# A nanobody against predicted aconitase subunit 2

The target was predicted aconitase subunit 2 from Salinicoccus qingdaonensis.

Target sequence: MVMNMNRMTCEKSFKGKTIVEGRAEGKAITSNMPLSFWGGFDPSEGKVIDRYHDLYDVDVKGKIMVLPEGRGSCTGSVVLLEAILSENGPNGIILKAADEIITLGGIVADEIFTEGIPVVVLDDEDFSHLINAEYINISDNDVTVHFMEGDQDD

Starting nanobody, numbered sequentially along the chain: QVQLQESGGGLVQAGGSLRLSCAASGTTVSDGIMGWYRQAPGKEREFVATILFTGYTKYADSVKGRFTISRDNAKNTVYLQMNSLKPEDTAVYYCAVLVLSFDGSASATLYWGQGTQVTVSS

Computed backbone of the complex, before any changes:
Amino acid sequence: MVMNMNRMTCEKSFKGKTIVEGRAEGKAITSNMPLSFWGGFDPSEGKVIDRYHDLYDVDVKGKIMVLPEGRGSCTGSVVLLEAILSENGPNGIILKAADEIITLGGIVADEIFTEGIPVVVLDDEDFSHLINAEYINISDNDVTVHFMEGDQDD
Amino acid sequence: QVQLQESGGGLVQAGGSLRLSCAASGTTVSDGIMGWYRQAPGKEREFVATILFTGYTKYADSVKGRFTISRDNAKNTVYLQMNSLKPEDTAVYYCAVLVLSFDGSASATLYWGQGTQVTVSS
């Protein structure tokens, strides 16, 4: 029980398209850059290792990753799956577009190993509201975002 | 043409040990995700152990500390060392391999062996 101080936080909720059902919450790690899990992520440490990615050296364990999509080699599905199964992966993933790499890794973790994490796709407009998120709750297709009130003009 | 051949099952007294083997052909054990599952009579097939492509191993809680999964890449074979066996370990044990394919579209296929019976008498 640690959350926010009882003021200065805002909450918004969105409906997305569920790729993998489930519930998760955590601190948000957010990027507008696609990530290649093959070569860009280390599943044994749970870290982004692509030096040119804006999440370089970020530990994803226990957090909600917000990325527009995966990219790169389809071997990235195996890397993501390994991270999830070894408990070095994120608690959940939010995407702007479903890609085959993250989708397959997530679905296999859930359907074959019963160790899945929620994966949800938001449209471009809704996704844009997550860039400044500090904390995210996923409940199947419901995404609730918490952020510090940064402007009063909303 | 993926084929898995289990061996090493049998009858053993409680407290004893067995080593199961799974020889694979049509796939390479280091490129896939290999696992062992088991099914007792009247129950659903359950996860026992897996070895991931980096060598990370994961076990069901009921077998942790007693069972060890390993692989021998030169022999294209996966093993399950079962120690301190209990009557509740009695089941048919299946080797499985998960093969991810990206031909045209991404897919995952789980291939099963025919199973080997393990019976633990009290």

All structures and binding outcomes here were predicted by computer, not measured.

## The CDR2 and CDR3 contacts

With L52V, L98F and S105D, the binder was expected to bind less tightly than the start, which remained the working design. Val52 lost leucine's contact with target Leu85, Phe98 met target Val108 and Ile112 instead of Phe113, and position 105 still had no steady partner. Backbone hydrogen bonds from CDR2 to target Glu82 also disappeared, but no single change could be blamed.

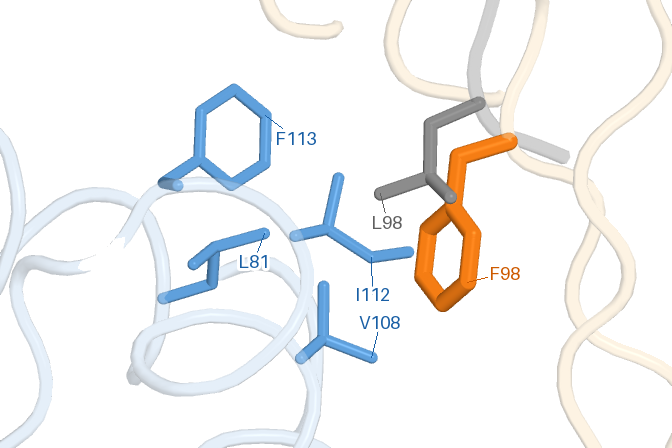
L98F near target Val108, Ile112 and Phe113, with the old side chain gray, the new one orange and target residues blue. In every panel, a dashed line is a polar contact in that particular model; the description keeps to bonds found in a majority of the models.

Taken alone, L98H was predicted to bind about as tightly as the working design, and was not kept. Histidine touched target Ile112 instead of Phe113, while binder Phe47 and Thr50 picked up Phe113, perhaps offsetting lost contacts with target Leu81 and Leu85.

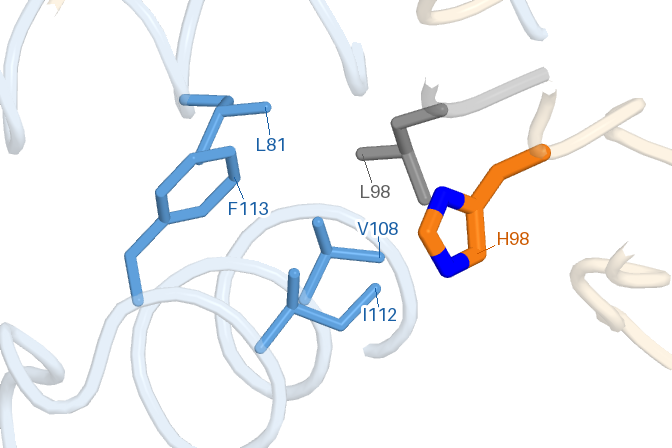
L98H beside target Leu81, Val108, Ile112 and Phe113.

In the L52K variant, the modelled hold on the target was far weaker. Leucine had rested against target Glu82 and Leu85; with lysine, the binder could not be placed reliably. Despite the nearby acid, this spot probably suited a nonpolar side chain better than a long, charged one.

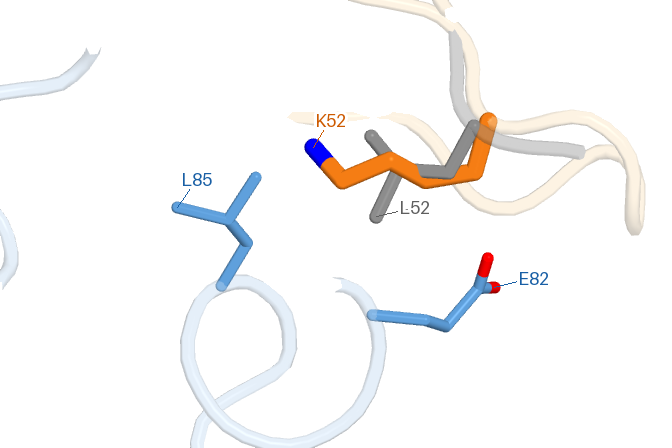
L52K laid onto the earlier design's pose, beside target Glu82 and Leu85.

Together, L52Y, L100Y and A108M made the binder far less sticky in the prediction. Binder Leu100 had contacted target Ser77, Val78 and Leu104, while Ala108 only grazed target Leu104 and Val108. Enlarging both along with position 52 may have crowded the interface, though no dependable structure emerged to show it.

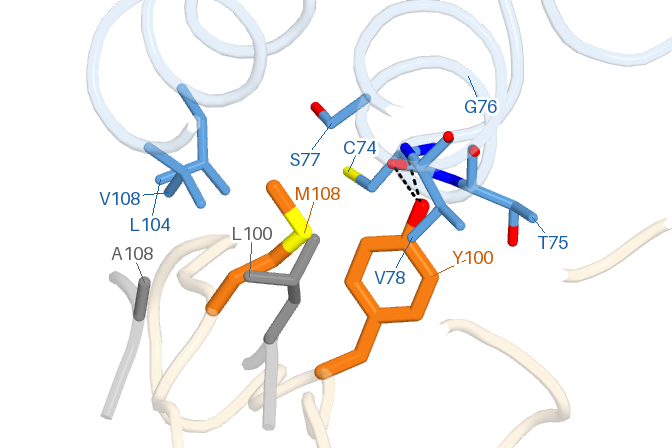
L100Y and A108M near target Ser77, Val78, Leu104 and Val108.

With L52V, Y56W and K58R, binding was expected to loosen. Trp56 extended tyrosine's contact with target Ser86 to Glu82 and Leu85, and Arg58 preserved the salt bridge to target Glu115. As in the earlier Val52 variant, however, position 52 lost target Leu85 and CDR2 lost its backbone hydrogen bonds to Glu82. The shorter valine was a plausible cause, although it was not tested alone.

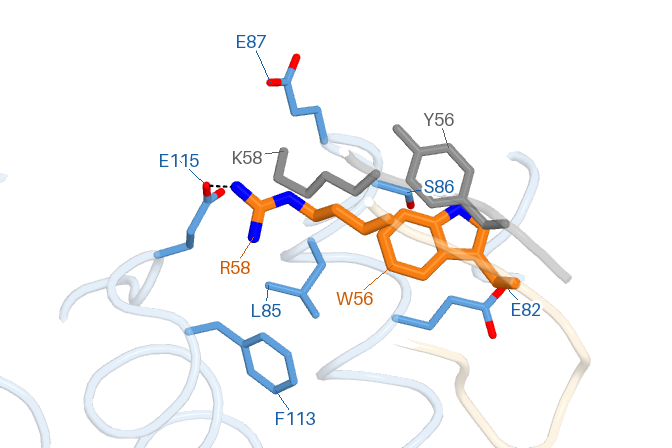
Y56W and K58R with target Glu82, Leu85, Ser86 and Glu115.

## The CDR3 tip and position 56 of CDR2

On its own, F102I was predicted to bind more tightly, and it entered the working design. Phenylalanine had touched target Cys74 and Leu104; isoleucine kept Cys74 and exchanged Leu104 for Ser73, Glu100 and Ile101. Binder Ile33 also gained target Val78. A compact, branched side chain apparently fitted between this loop and the neighbouring helices better than a flat ring.

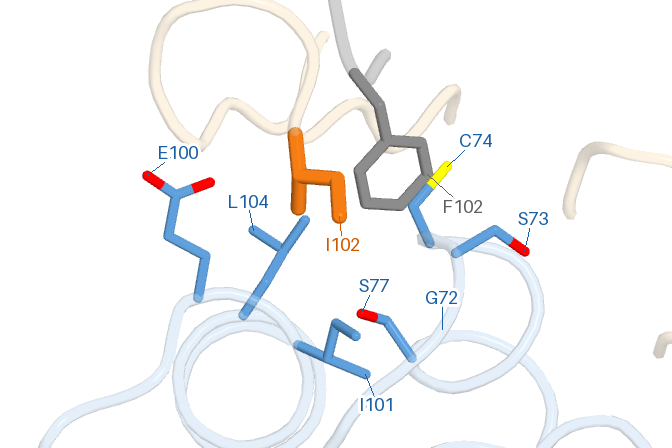
F102I among target Ser73, Cys74, Glu100, Ile101 and Leu104.

In the Y56H variant, the computed hold was weaker, so tyrosine stayed. Histidine still touched target Ser86, and the only contact lost was between binder Ile33 and target Val78. The contacts explained little, though a smaller, more polar ring may have covered this helix less well.

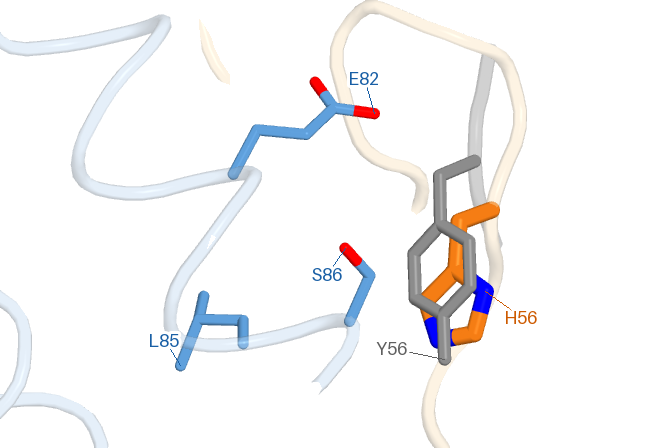
Y56H beside target Glu82, Leu85 and Ser86.

Y56F, L98I and L110I together rendered the modelled binder stickier, and all were carried forward. Lacking tyrosine's hydroxyl, Phe56 lay against target Glu82 and Leu85 as well as Ser86. Ile98 touched target Ile112 and Phe113, as leucine had in the working design, and position 110 made no lasting contact. Binder Phe47 and Thr50 gained target Phe113. Better nonpolar packing may have outweighed the loss of backbone hydrogen bonds to target Glu82, but the credit belonged to the set.

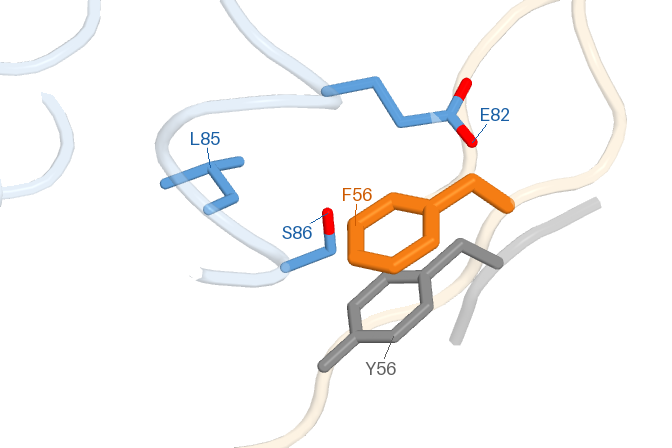
Y56F beside target Glu82, Leu85 and Ser86.

## Around target Cys74 and Leu104

With F56R and L100Q, the binder was expected to bind far less tightly. Phe56 had covered target Glu82, Leu85 and Ser86, and binder Leu100 had by then settled against target Cys74. The variant had no trustworthy bound arrangement. Making both nonpolar side chains polar probably cost packing, in unknown shares.

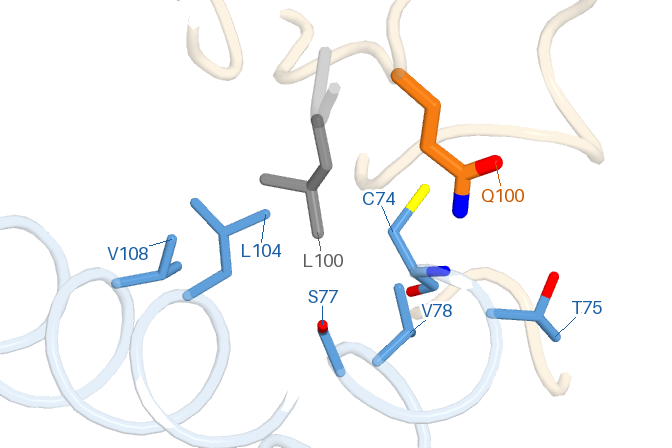
L100Q laid onto the earlier design's pose, near target Cys74, Ser77, Val78 and Leu104.

By itself, A106K was predicted to bind less tightly than the working design. Alanine had sat against target Glu100 and Leu104, whereas lysine found no steady partner, not even that glutamate. The long, charged chain seemed ill suited to so close an approach.

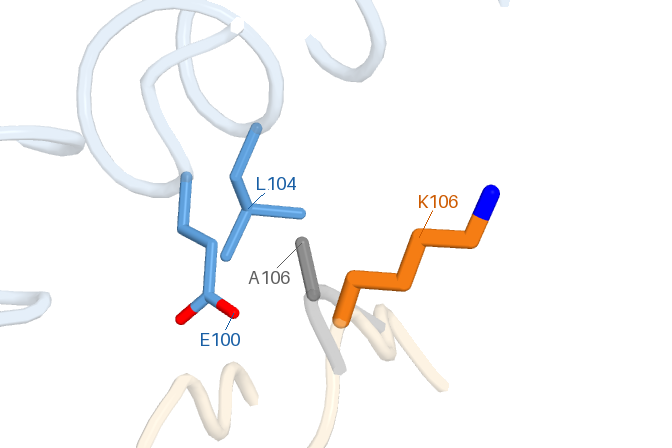
A106K near target Glu100 and Leu104.

In the L100E variant, the predicted grip was weaker, and leucine stayed. Glutamate gave up target Cys74, hydrogen-bonded to Ser77 and touched Leu104. The new bond probably did not repay the cost of stripping water from a charged group.

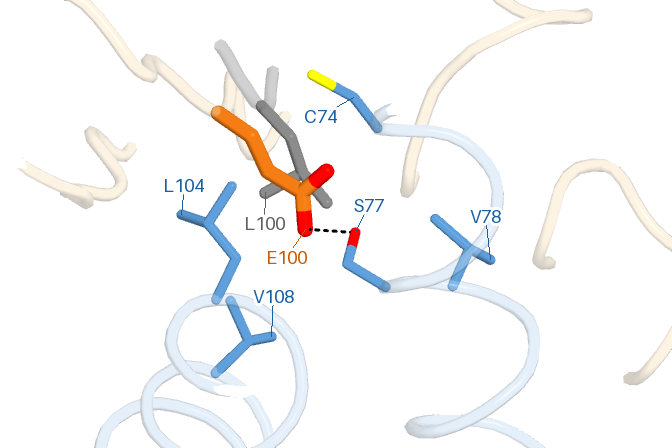
L100E with target Cys74, Ser77, Val78 and Leu104.

## CDR1 and CDR2 near target Val78

G32N and F53S made the binder stickier in the prediction, and both joined the working design. Position 32 had no stable contact before or after. Phe53 had leaned on target Trp38, Thr75 and Val78, while serine merely brushed Val78. Binder Leu52 gained target Leu81 and binder Leu100 regained target Leu104, although binder Ile33 lost Val78. Removing the ring may have let its neighbours settle, but an effect of Asn32 on loop shape was also possible.

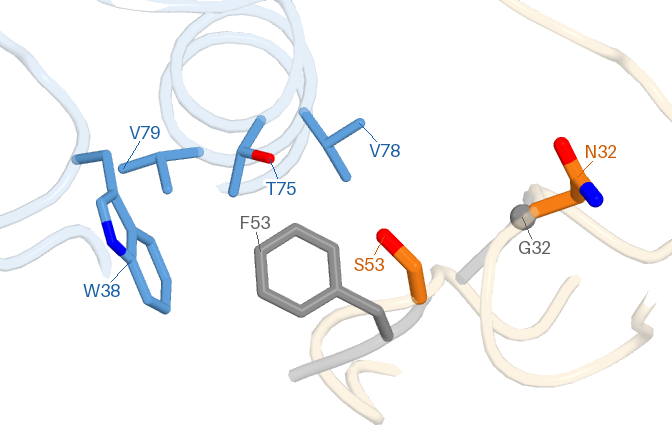
F53S and G32N with target Trp38, Thr75, Val78 and Val79.

## CDR3 beside target Glu100

With A106P, the binder was expected to bind about as tightly, and alanine was retained. Proline kept the same contacts with target Glu100 and Leu104, suggesting room for another compact residue.

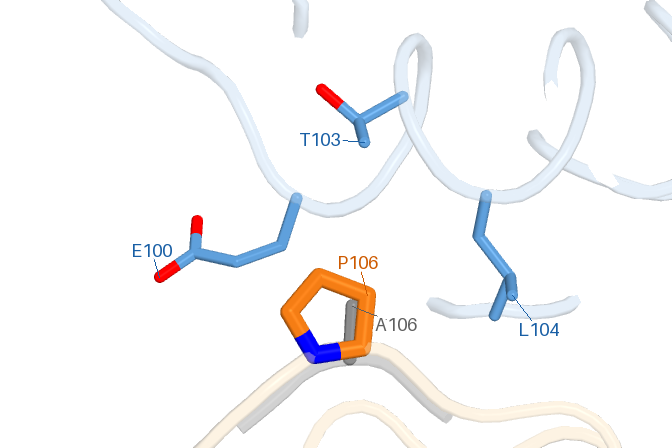
A106P beside target Glu100, Thr103 and Leu104.

Taken alone, G104N was predicted to roughly match the working design, and was not adopted. Glycine and asparagine both only skimmed target Glu100, so the added amide apparently had little to engage.

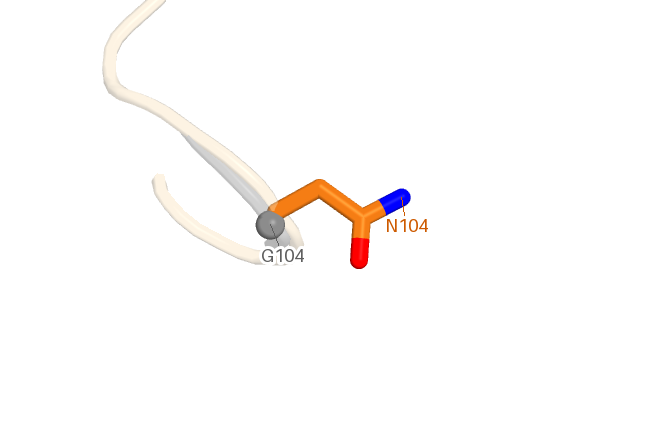
G104N, with no target residue close enough to be drawn.

## The CDR2 threonines

In the T54N variant, the computed hold was far weaker. Binder Thr54 had hydrogen-bonded to target Glu82, and with asparagine no reliable complex emerged. An amide can also donate hydrogen bonds, so the site probably depended on threonine's particular reach and shape.

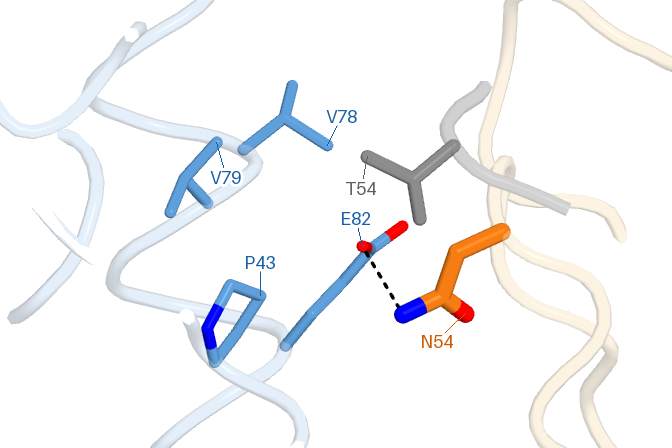
T54N near target Pro43, Val78, Val79 and Glu82.

T50D and A106L left the modelled binder less sticky, and neither was kept. Asp50 touched target Phe113 as threonine had, and Leu106 added target Thr103 to alanine's contacts with Glu100 and Leu104. The contacts alone did not explain the decline; either a charge beside the aromatic ring or extra bulk at 106 could have contributed.

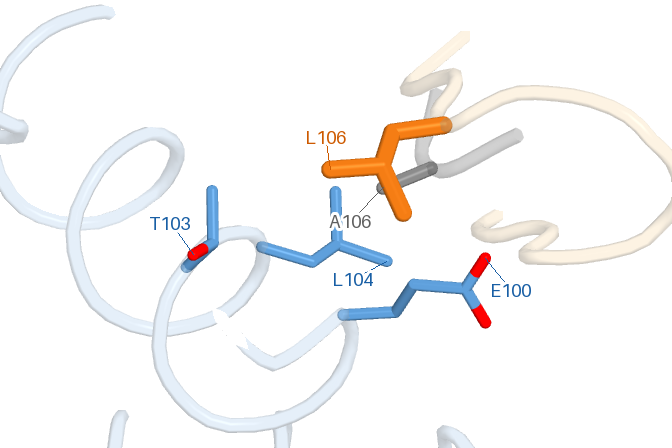
A106L beside target Glu100, Thr103 and Leu104.

## The whole interface

The best design carried G32N, F53S, Y56F, L98I, F102I and L110I. It was predicted to bind far better than the start, through a confidently modelled interface.

Final sequence: QVQLQESGGGLVQAGGSLRLSCAASGTTVSDNIMGWYRQAPGKEREFVATILSTGFTKYADSVKGRFTISRDNAKNTVYLQMNSLKPEDTAVYYCAVIVLSIDGSASATIYWGQGTQVTVSS

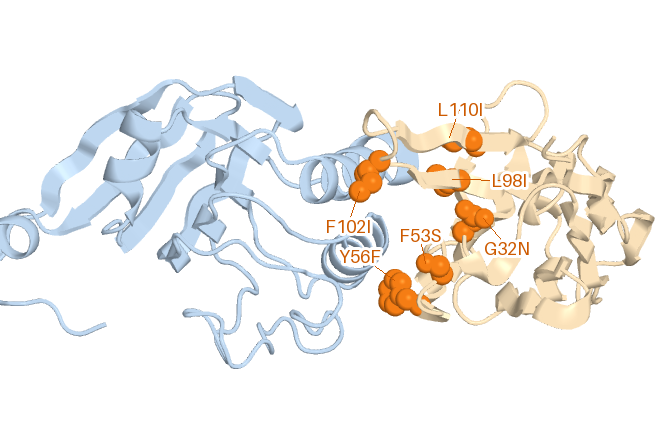
The final complex, with the target pale blue, the binder pale orange and side chains that differ from the start as orange spheres.

The predictions favored a largely nonpolar binding face with a few polar anchors. In CDR2, that meant leucine at 52 against target Val78, Leu81 and Glu82, and phenylalanine at 56 over target Glu82, Leu85 and Ser86. Binder Thr54 hydrogen-bonded to target Glu82, while binder Lys58 paired with target Glu115 and the backbone of Leu85. Binder Phe47, Thr50 and Ile98 gathered around target Phe113.

Further along CDR3, they favored leucine at 100 against target Leu104, isoleucine at 102 by target Ser73 and Glu100, and compact alanine or proline at 106. Binder position 53 needed no ring, at least alongside Asn32.

The single changes to avoid were lysine at 52 or 106, glutamate at 100, histidine at 56 and asparagine at 54. Valine or tyrosine at 52, arginine at 56, tyrosine or glutamine at 100 and aspartate at 50 also looked unfavorable, but were seen only in combinations.